Q: The target is a bacterial DUF86 domain-containing protein: MPSRDWQLRVQDILQAAQDIEDFTADMTFEEFENNKMVVQSVFYNFVIIGEASNNIPDEIKMRDASIPWRIMGDMRNVMAHEYFQVSLRVVWQTVHRSLPPVITKLQDLIA

The starting binder is a nanobody: QVQLVESGGGLVQPGGSLRLSCAASGFDFDDYTMNWVRQPPGKGLEWVSAITVMLGLTYYADSVEGRFTIIRDNDKKMVYLQMTSLKTEDTAVYYCARVPYDYDVFFGVWGDPEGQGTQVTVSS

This is the structural model for those sequences.
């Protein structure tokens, strides 16, 4: 039977996204940008999302090409090496607008 | 109604610089990955650059990397293409295009041109 390790990587993405949602719950952007511990925790979870995305096999990625696999994977390098170039407002928008619908697609992929 | 209005093109010498602008209206700009595409004389469209919604990642065609910079301003609903070290092969009509943020730019889905484009001509 083929390995199902890719499902564990998708679950890693989903857990990291849930953690980001939990850490930013009931915050305004102003509270977020002034809370270094929450900001750093969000950055760490973007690294997890990117790393897990990069470990999903190409044949799995091809099952749903509408999932932005390369973009998610590239988040790892930006957060690890270039985080100072990303505005916190763009991070906030990513958390609240861009990420949730991708998470729905990932949930459907492993259902 | 959706509008994408390109401007800033012109005639420049090789090695010169231009900044193209794309003004967007009629859609939720913050939910779209924005692309620049170009049509060289007598050829089809070719992809130039993308800027994503997720973390504002930027991507470039190999032929322009290091010379062009894509920028978005969500407050003004603008996309820019800063072009430097222009070459004669950069001569084209330039268009901006949009795709929903959850499309992967690497599978050739950059959106169709919706505006008139802006002509860039690089010649001596």
């Amino acid at each position: 039977m083929p390995s199902r390790d890719w499902q564990l990587r998708v679950q890693d993405i989903l857990q990291a996204a849930q953690d980001i949602e939990d850490f930013t719950a009931d915050m305004t952007f102003e509270e977020f940008e002034n809370n270094k511990m929450v900001v750093q925790s969000v950055f760490y979870n973007f690294v997890i999302i990117g790393e897990a995305s990069n470990n999903i096999p190409d044949e799995i990625k091809m099952r749903d090409a509408s999932i932005p696999w390369r973009i998610m994977g590239d988040m790892r390098n930006v957060m690890a090496h270039e985080y100072f170039q990303v505005s916190l407002r763009v991070v906030w928008q990513t958390v609240h607008r861009s990420l949730p619908p991708v998470i729905t697609k990932l949930q459907d992929l492993i259902a | 109604q959706v509008q994408l209005v390109e401007s800033g093109g012109g005639l420049v010498q090789p090695g010169g610089s231009l900044r193209l602008s794309c003004a967007a209206s009629g859609f939720d700009f913050d939910d779209y990955t924005m692309n620049w595409v170009r049509q060289p004389p007598g050829k089809g469209l070719e992809w130039v650059s993308a800027i994503t919604v997720m973390l504002g990642l930027t991507y470039y065609a190999d032929s322009v990397e290091g010379r062009f910079t894509i920028i978005r301003d969500n407050d003004k609903k603008m996309v820019y293409l800063q072009m430097t070290s222009l070459k004669t092969e950069d001569t084209a009509v330039y268009y901006c295009a949009r795709v929903p943020y959850d499309y992967d730019v690497f599978f050739g889905v950059w959106g169709d041109p919706e505006g008139q484009g802006t002509q860039v001509t690089v010649s001596s």

Where do they meet?

A: On a largely helical face of the target. Binder residues T52, M54, L55 and L57 cover a hydrophobic patch that includes target I71, M75, V78 and M79, with the target's charged R70, D74, R97 and K105 around it. Numbering is sequential along each chain and follows no antibody scheme. All structures and binding outcomes here are computed, not measured.

Q: The first mutation is V109N, at a binder valine with no stable target contact. How does it fare?

A: It ranks better and becomes the incumbent, the best design so far, on which new variants are built. The asparagine makes no stable contact either, so the interface doesn't explain the gain.

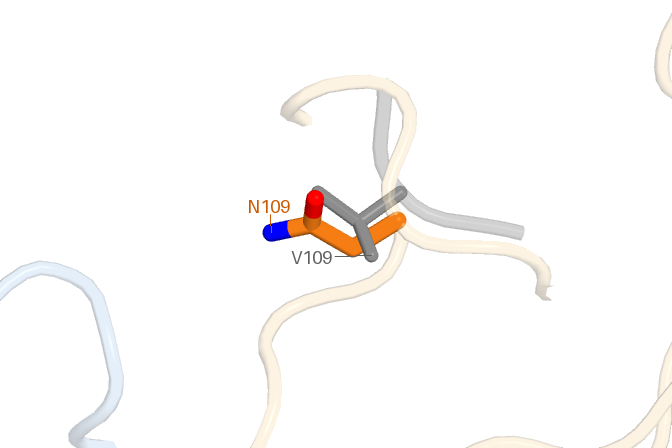
V109N, with the old side chain gray and the new one orange; target residues, blue in close-ups, are too distant to appear. Only one of the repeated predictions is pictured each time, with dashes for its possible hydrogen bonds; some don't hold up in repeat predictions, and the text doesn't count them.

Q: What about D28T+M54F? Binder D28 forms a salt bridge with target R97, and M54 lies against target I71, M72, M75 and S98.

A: That variant ranks far worse and has no reliable predicted placement on the target. The lost charge, the bulkier ring or both could be responsible.

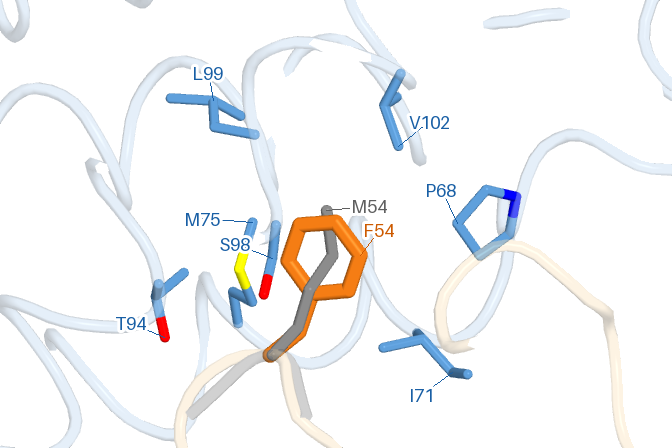
M54F among target residues including I71, M75, T94 and L99.

Q: And M54F alone, replacing the same methionine?

A: It ranks worse. The ring keeps those four partners and adds target T94 and L99. Binder V53 gains a backbone hydrogen bond to target T94, while binder Y103 leaves target S66. A rigid ring may fit less comfortably than flexible methionine, even while touching more.

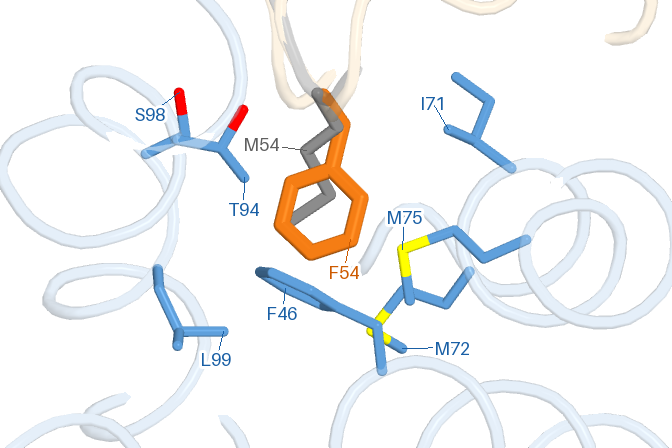
M54F beside target I71, M72, M75, T94, S98 and L99.

Q: Binder L57 rests on target I71, D74 and V78, and binder Y101 on target P101. What does L57R+Y101T do?

A: It ranks far worse, with no dependable model of the complex. Arginine could in principle pair with target D74, but it brings a long, charged chain to a mostly nonpolar spot. That is a plausible cause, though the pair doesn't isolate it.

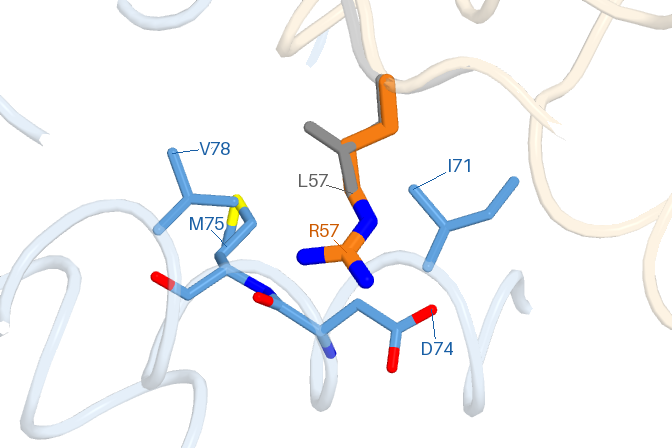
L57R laid onto the earlier design's pose, near target I71, D74, M75 and V78.

Q: M54V+Y59W changes the methionine on target I71, M72, M75 and S98, along with a tyrosine that touches target I71 and hydrogen-bonds to target D74. What happens?

A: The pair ranks far worse, and its position on the target is uncertain. Valine may be too short to replace methionine, while tryptophan adds bulk and lacks tyrosine's hydroxyl. Either could upset the fit.

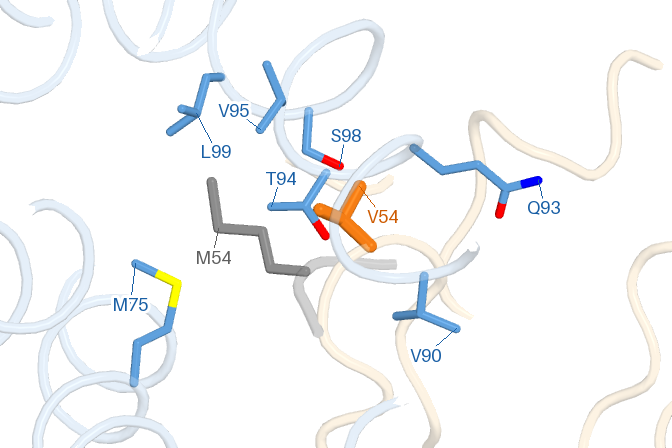
M54V laid onto the earlier design's pose, near target M75, T94, S98 and L99.

Q: How about D102S+V105P? Binder D102 now only grazes target P68, and V105 has no consistent partner.

A: This one ranks better and takes over as incumbent. S102 sits against target P68 and hydrogen-bonds to the backbone of target S66, while the proline meets target I71. Binder Y101 gains target V102 and a hydrogen bond to the target's S98 backbone, though binder M54 and Y59 lose I71. Small, polar serine may suit the target's loop, and proline may steady the binder's own, but their shares can't be separated.

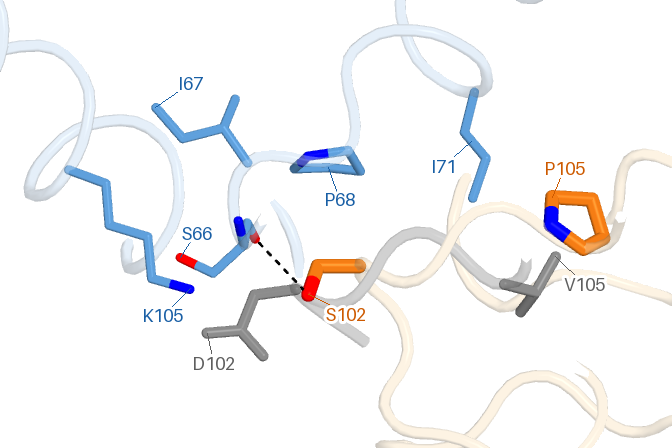
D102S+V105P with target S66, I67, P68, I71 and K105.

Q: Binder N109 still has no steady partner. What follows from N109L?

A: A worse rank. Leucine also stays clear of the target, and binder L55 loses its contact with target F46. Since asparagine beats both valine and leucine, this position may prefer a polar side chain, for reasons direct contacts don't reveal.

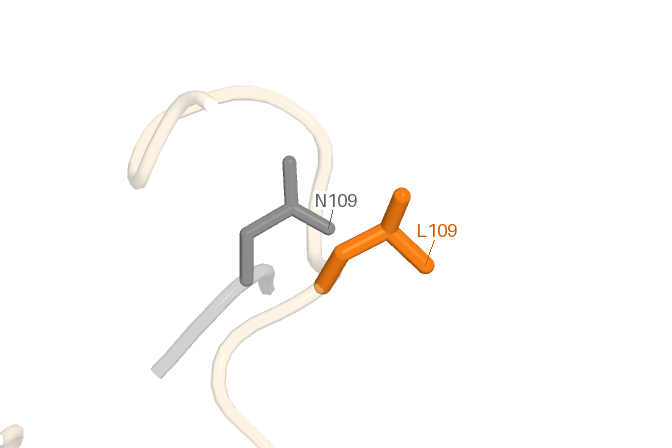
N109L, with no target residue near enough to draw.

Q: Binder L55 nestles among target F46, M75, M79, V91 and T94, with a backbone hydrogen bond to T94. Does L55M change the ranking?

A: It ranks about the same, so the incumbent keeps leucine. Methionine preserves all those interactions, which suggests that either nonpolar chain can fill this pocket.

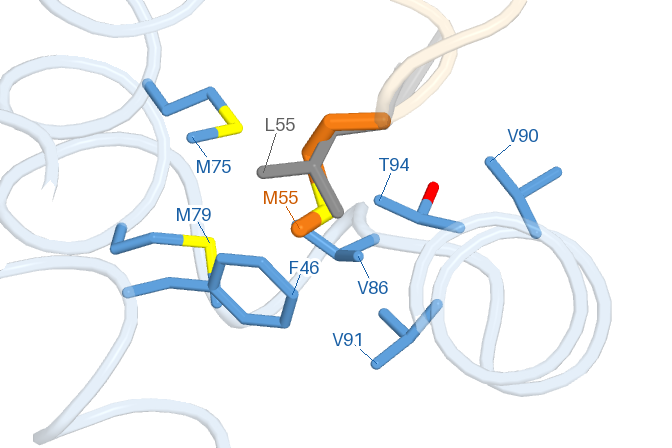
L55M among target F46, M75, M79, V91 and T94.

Q: L55E+D104F replaces that same leucine and an aspartate salt-bridged to target R70. Where does it land?

A: It ranks far worse, and no trustworthy arrangement emerges. Burying glutamate in a hydrophobic pocket is probably costly, and phenylalanine cannot keep the salt bridge. Both may contribute.

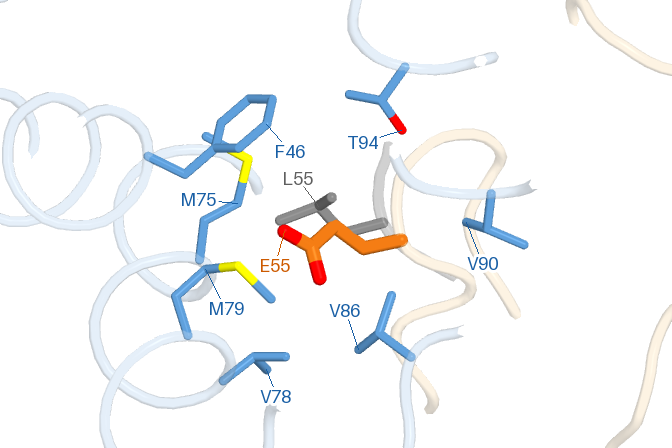
L55E laid onto the earlier design's pose, near target F46, M75, M79 and T94.

Q: What of L57I, at the leucine touching target I71, D74 and V78?

A: It ranks better and is carried forward. Isoleucine keeps target D74 and V78 and trades I71 for M75. The two side chains are the same size, so shape is the likely difference: branching nearer the backbone may suit this helix surface.

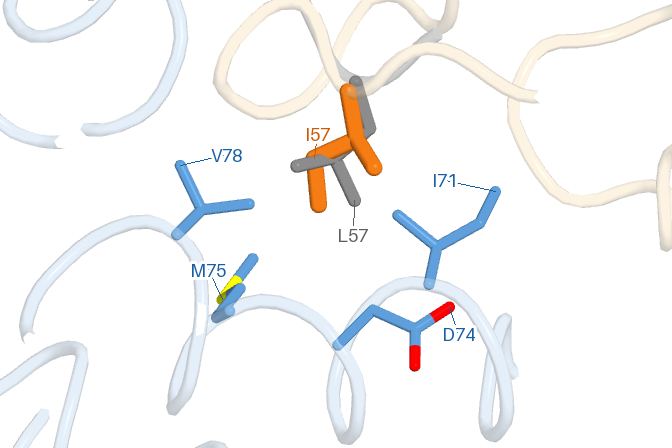
L57I against target I71, D74, M75 and V78.

Q: Binder Y101 leans on target S98 and V102 and hydrogen-bonds to the S98 backbone. How does Y101D compare?

A: Aspartate ranks worse. It hydrogen-bonds to target S98 but loses the ring's packing, and binder M54 loses target L99. A small charged group seems a poor cover for this partly nonpolar surface.

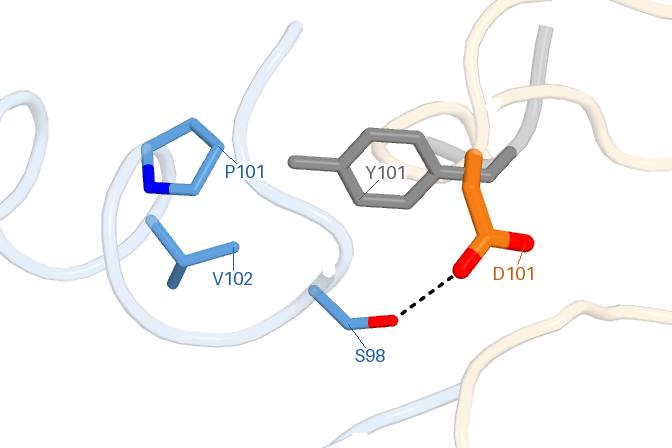
Y101D near target S98, P101 and V102.

Q: And T52A+F106L? The threonine touches target I71, and the phenylalanine target R70.

A: Together they rank better, giving a new incumbent. Both smaller side chains keep their partners. Elsewhere, binder D75 gains a hydrogen bond to target Q93 and a salt bridge with target R97, as binder D28 and D31 lose their bridges to that arginine. Binder Y101 also reaches target P68. Less bulk may let the nanobody settle differently, though neither mutation can be credited alone.

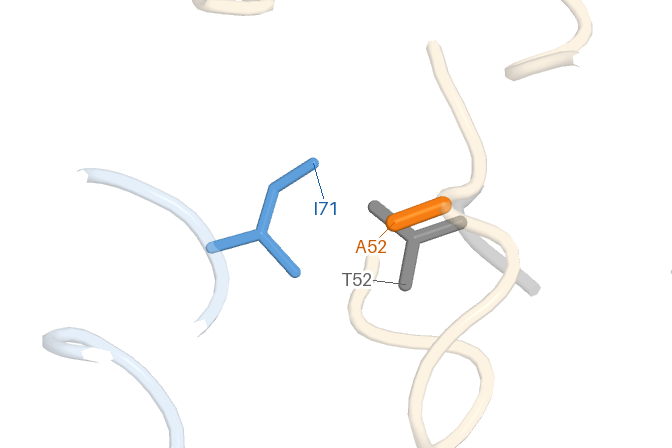
T52A beside target I71.

Q: Binder D30 now pairs with target R97, while Y101 touches target P68 and V102 and hydrogen-bonds to target K105. What does D30I+Y101D give?

A: The variant ranks worse. Isoleucine touches R97 without a salt bridge, and the new aspartate only brushes target P68 and I71. Binder D28 regains its bridge to R97 as binder D75 loses its own. The result agrees with Y101D alone, though D30I may add to the cost.

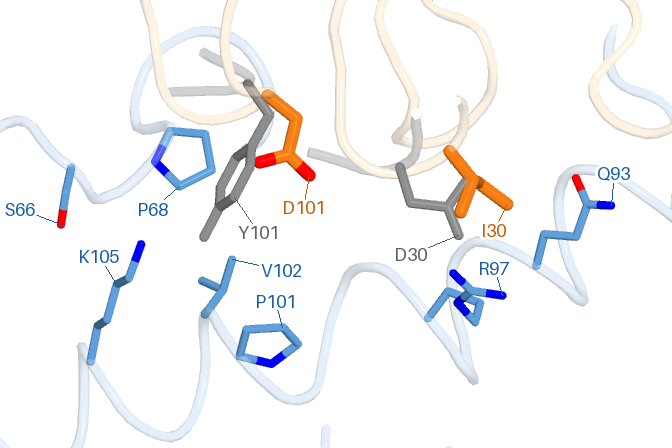
D30I+Y101D with target residues including P68, R97, V102 and K105.

Q: In this incumbent, binder M54 contacts target M75, T94, S98, L99 and V102. How does M54F do here?

A: Again it ranks worse. Phenylalanine retains those contacts and adds target P68 and I71. The same outcome in two backgrounds suggests that the ring's shape is at fault, and that extra contacts needn't mean a better fit.

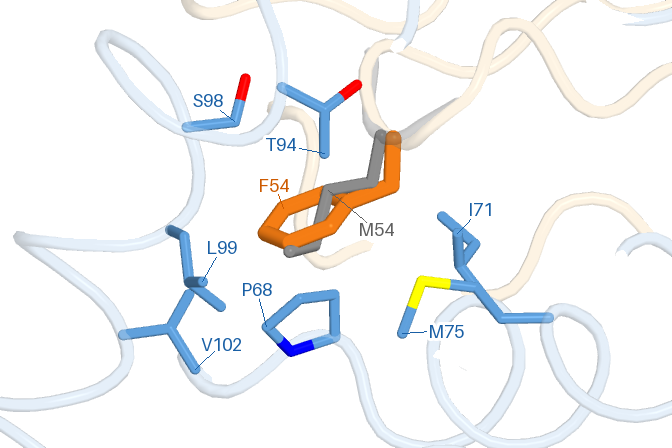
M54F surrounded by target P68, I71, M75, T94, S98, L99 and V102.

Q: What about L55Y, where leucine sits among target F46, M75, M79, V91 and T94?

A: Tyrosine ranks far worse. It keeps the backbone hydrogen bond and reaches target V78, but no longer packs against M79 or T94, and the salt bridges to target R97 rearrange. A pocket that accepts leucine and methionine probably struggles with a broad ring bearing a polar tip.

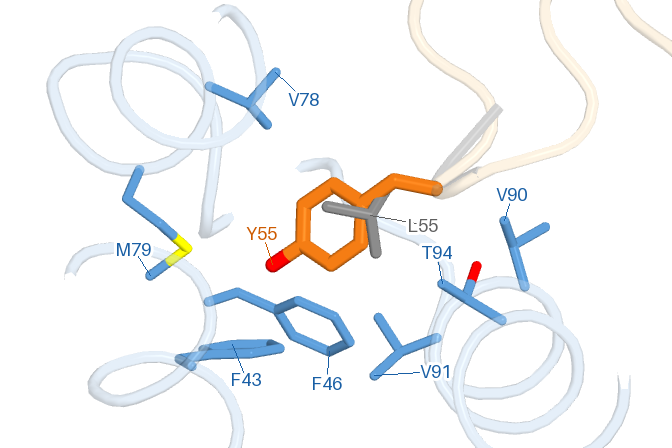
L55Y near target F43, F46, V78, M79, V91 and T94.

Q: Binder I57 lies on target D74, M75 and V78. What is the effect of I57M?

A: It ranks far worse. Methionine keeps those partners and adds target I71, but binder A52 loses I71. Binder D75 lets go of target Q93 and R97, while binder D28 and D31 bridge to R97 instead. The longer chain may undo the incumbent's seating, although the contacts hardly explain so large a drop.

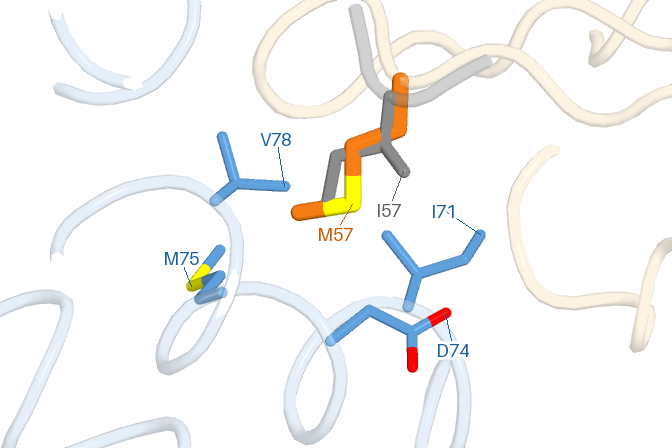
I57M against target I71, D74, M75 and V78.

Q: And M54D, at the methionine between target M75, T94, S98, L99 and V102?

A: The rank is far worse, with no credible placement for the binder. Aspartate is short and charged, so it would probably underfill this mostly hydrophobic hollow and pay heavily for leaving water.

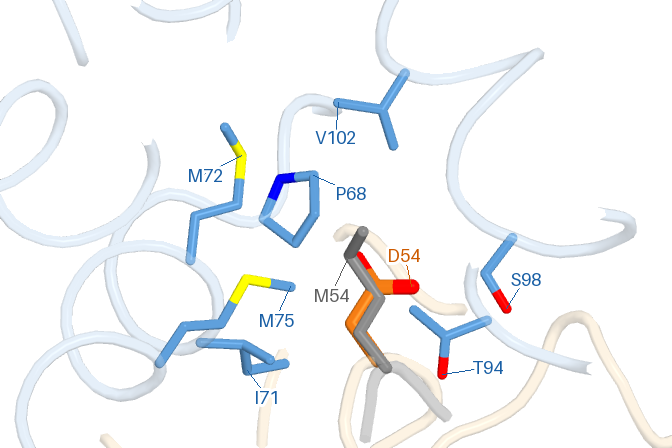
M54D laid onto the earlier design's pose, near target I71, M75, T94, S98 and V102.

Q: Consider Y101T+S102D. The tyrosine engages target P68, V102 and K105; the serine touches target S66 and P68 and hydrogen-bonds to the target's A65 backbone. How does it rank?

A: About level with the incumbent, which stays. Threonine touches and hydrogen-bonds to target S98. Aspartate lies against target P101, V102 and K105, making a salt bridge and a backbone hydrogen bond with the lysine. These new interactions may offset the lost ring and loop contacts.

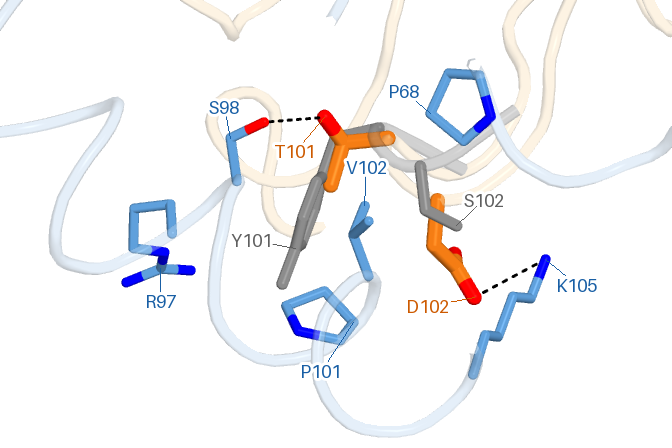
Y101T+S102D with the old binder laid onto the new pose, near target S98, P101, V102 and K105.

Q: What about V53S+M54L? Binder V53 skims target T94 and S98, and M54 contacts those two plus target M75, L99 and V102.

A: The rank is essentially unchanged, and neither mutation is kept. Serine stays as peripheral as valine, and leucine meets target P68, I71, M75 and S98. Binder Y101 loses its hydrogen bond to target K105, and binder S102 its packing against P68. Leucine appears tolerable, at least alongside serine, perhaps because it resembles methionine in size and hydrophobicity.

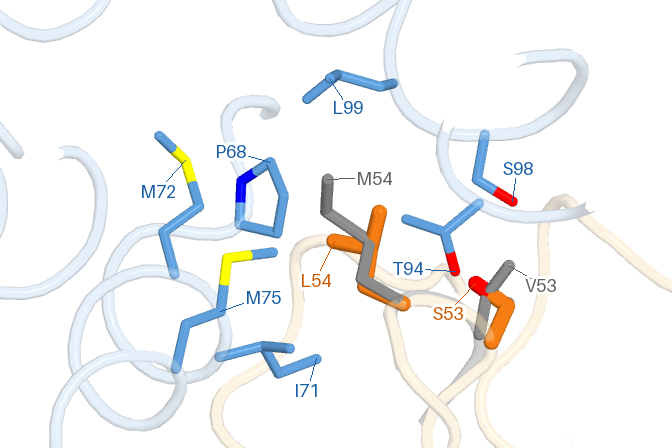
V53S+M54L near target P68, I71, M75, T94 and S98.

Q: Which design is best overall?

A: The one carrying T52A+L57I+D102S+V105P+F106L+V109N. It ranks far better than the start and has a confidently predicted interface. Its sequence is: QVQLVESGGGLVQPGGSLRLSCAASGFDFDDYTMNWVRQPPGKGLEWVSAIAVMLGITYYADSVEGRFTIIRDNDKKMVYLQMTSLKTEDTAVYYCARVPYSYDPLFGNWGDPEGQGTQVTVSS

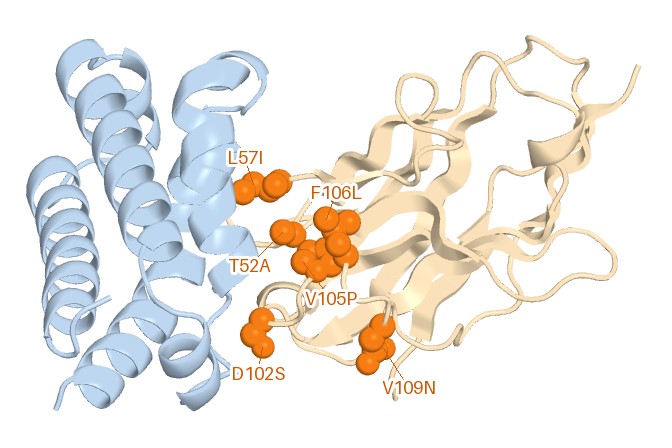
The final complex, with the target pale blue, the binder pale orange and side chains that differ from the start as orange spheres.

Q: So what does this target want from a binder?

A: The predictions favor medium-sized, nonaromatic hydrophobic side chains at the center: methionine, or perhaps leucine, at binder position 54, leucine or methionine at 55, and isoleucine at 57, all gathered around target M75. Compact binder A52 and P105 cover target I71.

Around that core they favor polar partners: binder D30 and D75 for target R97, binder D104 for target R70, and binder Y59 for target D74. These pairings come from the modelled interface and aren't tested singly. At binder positions 101 and 102, tyrosine with serine and threonine with aspartate rank alike, and at 109 asparagine is preferred to valine or leucine.

The predictions disfavor aromatic rings at binder positions 54 and 55, methionine at 57 and aspartate at 101. They also argue against charge in the hydrophobic core, most clearly at 54, since the charged residues at 55 and 57 appear only alongside other mutations.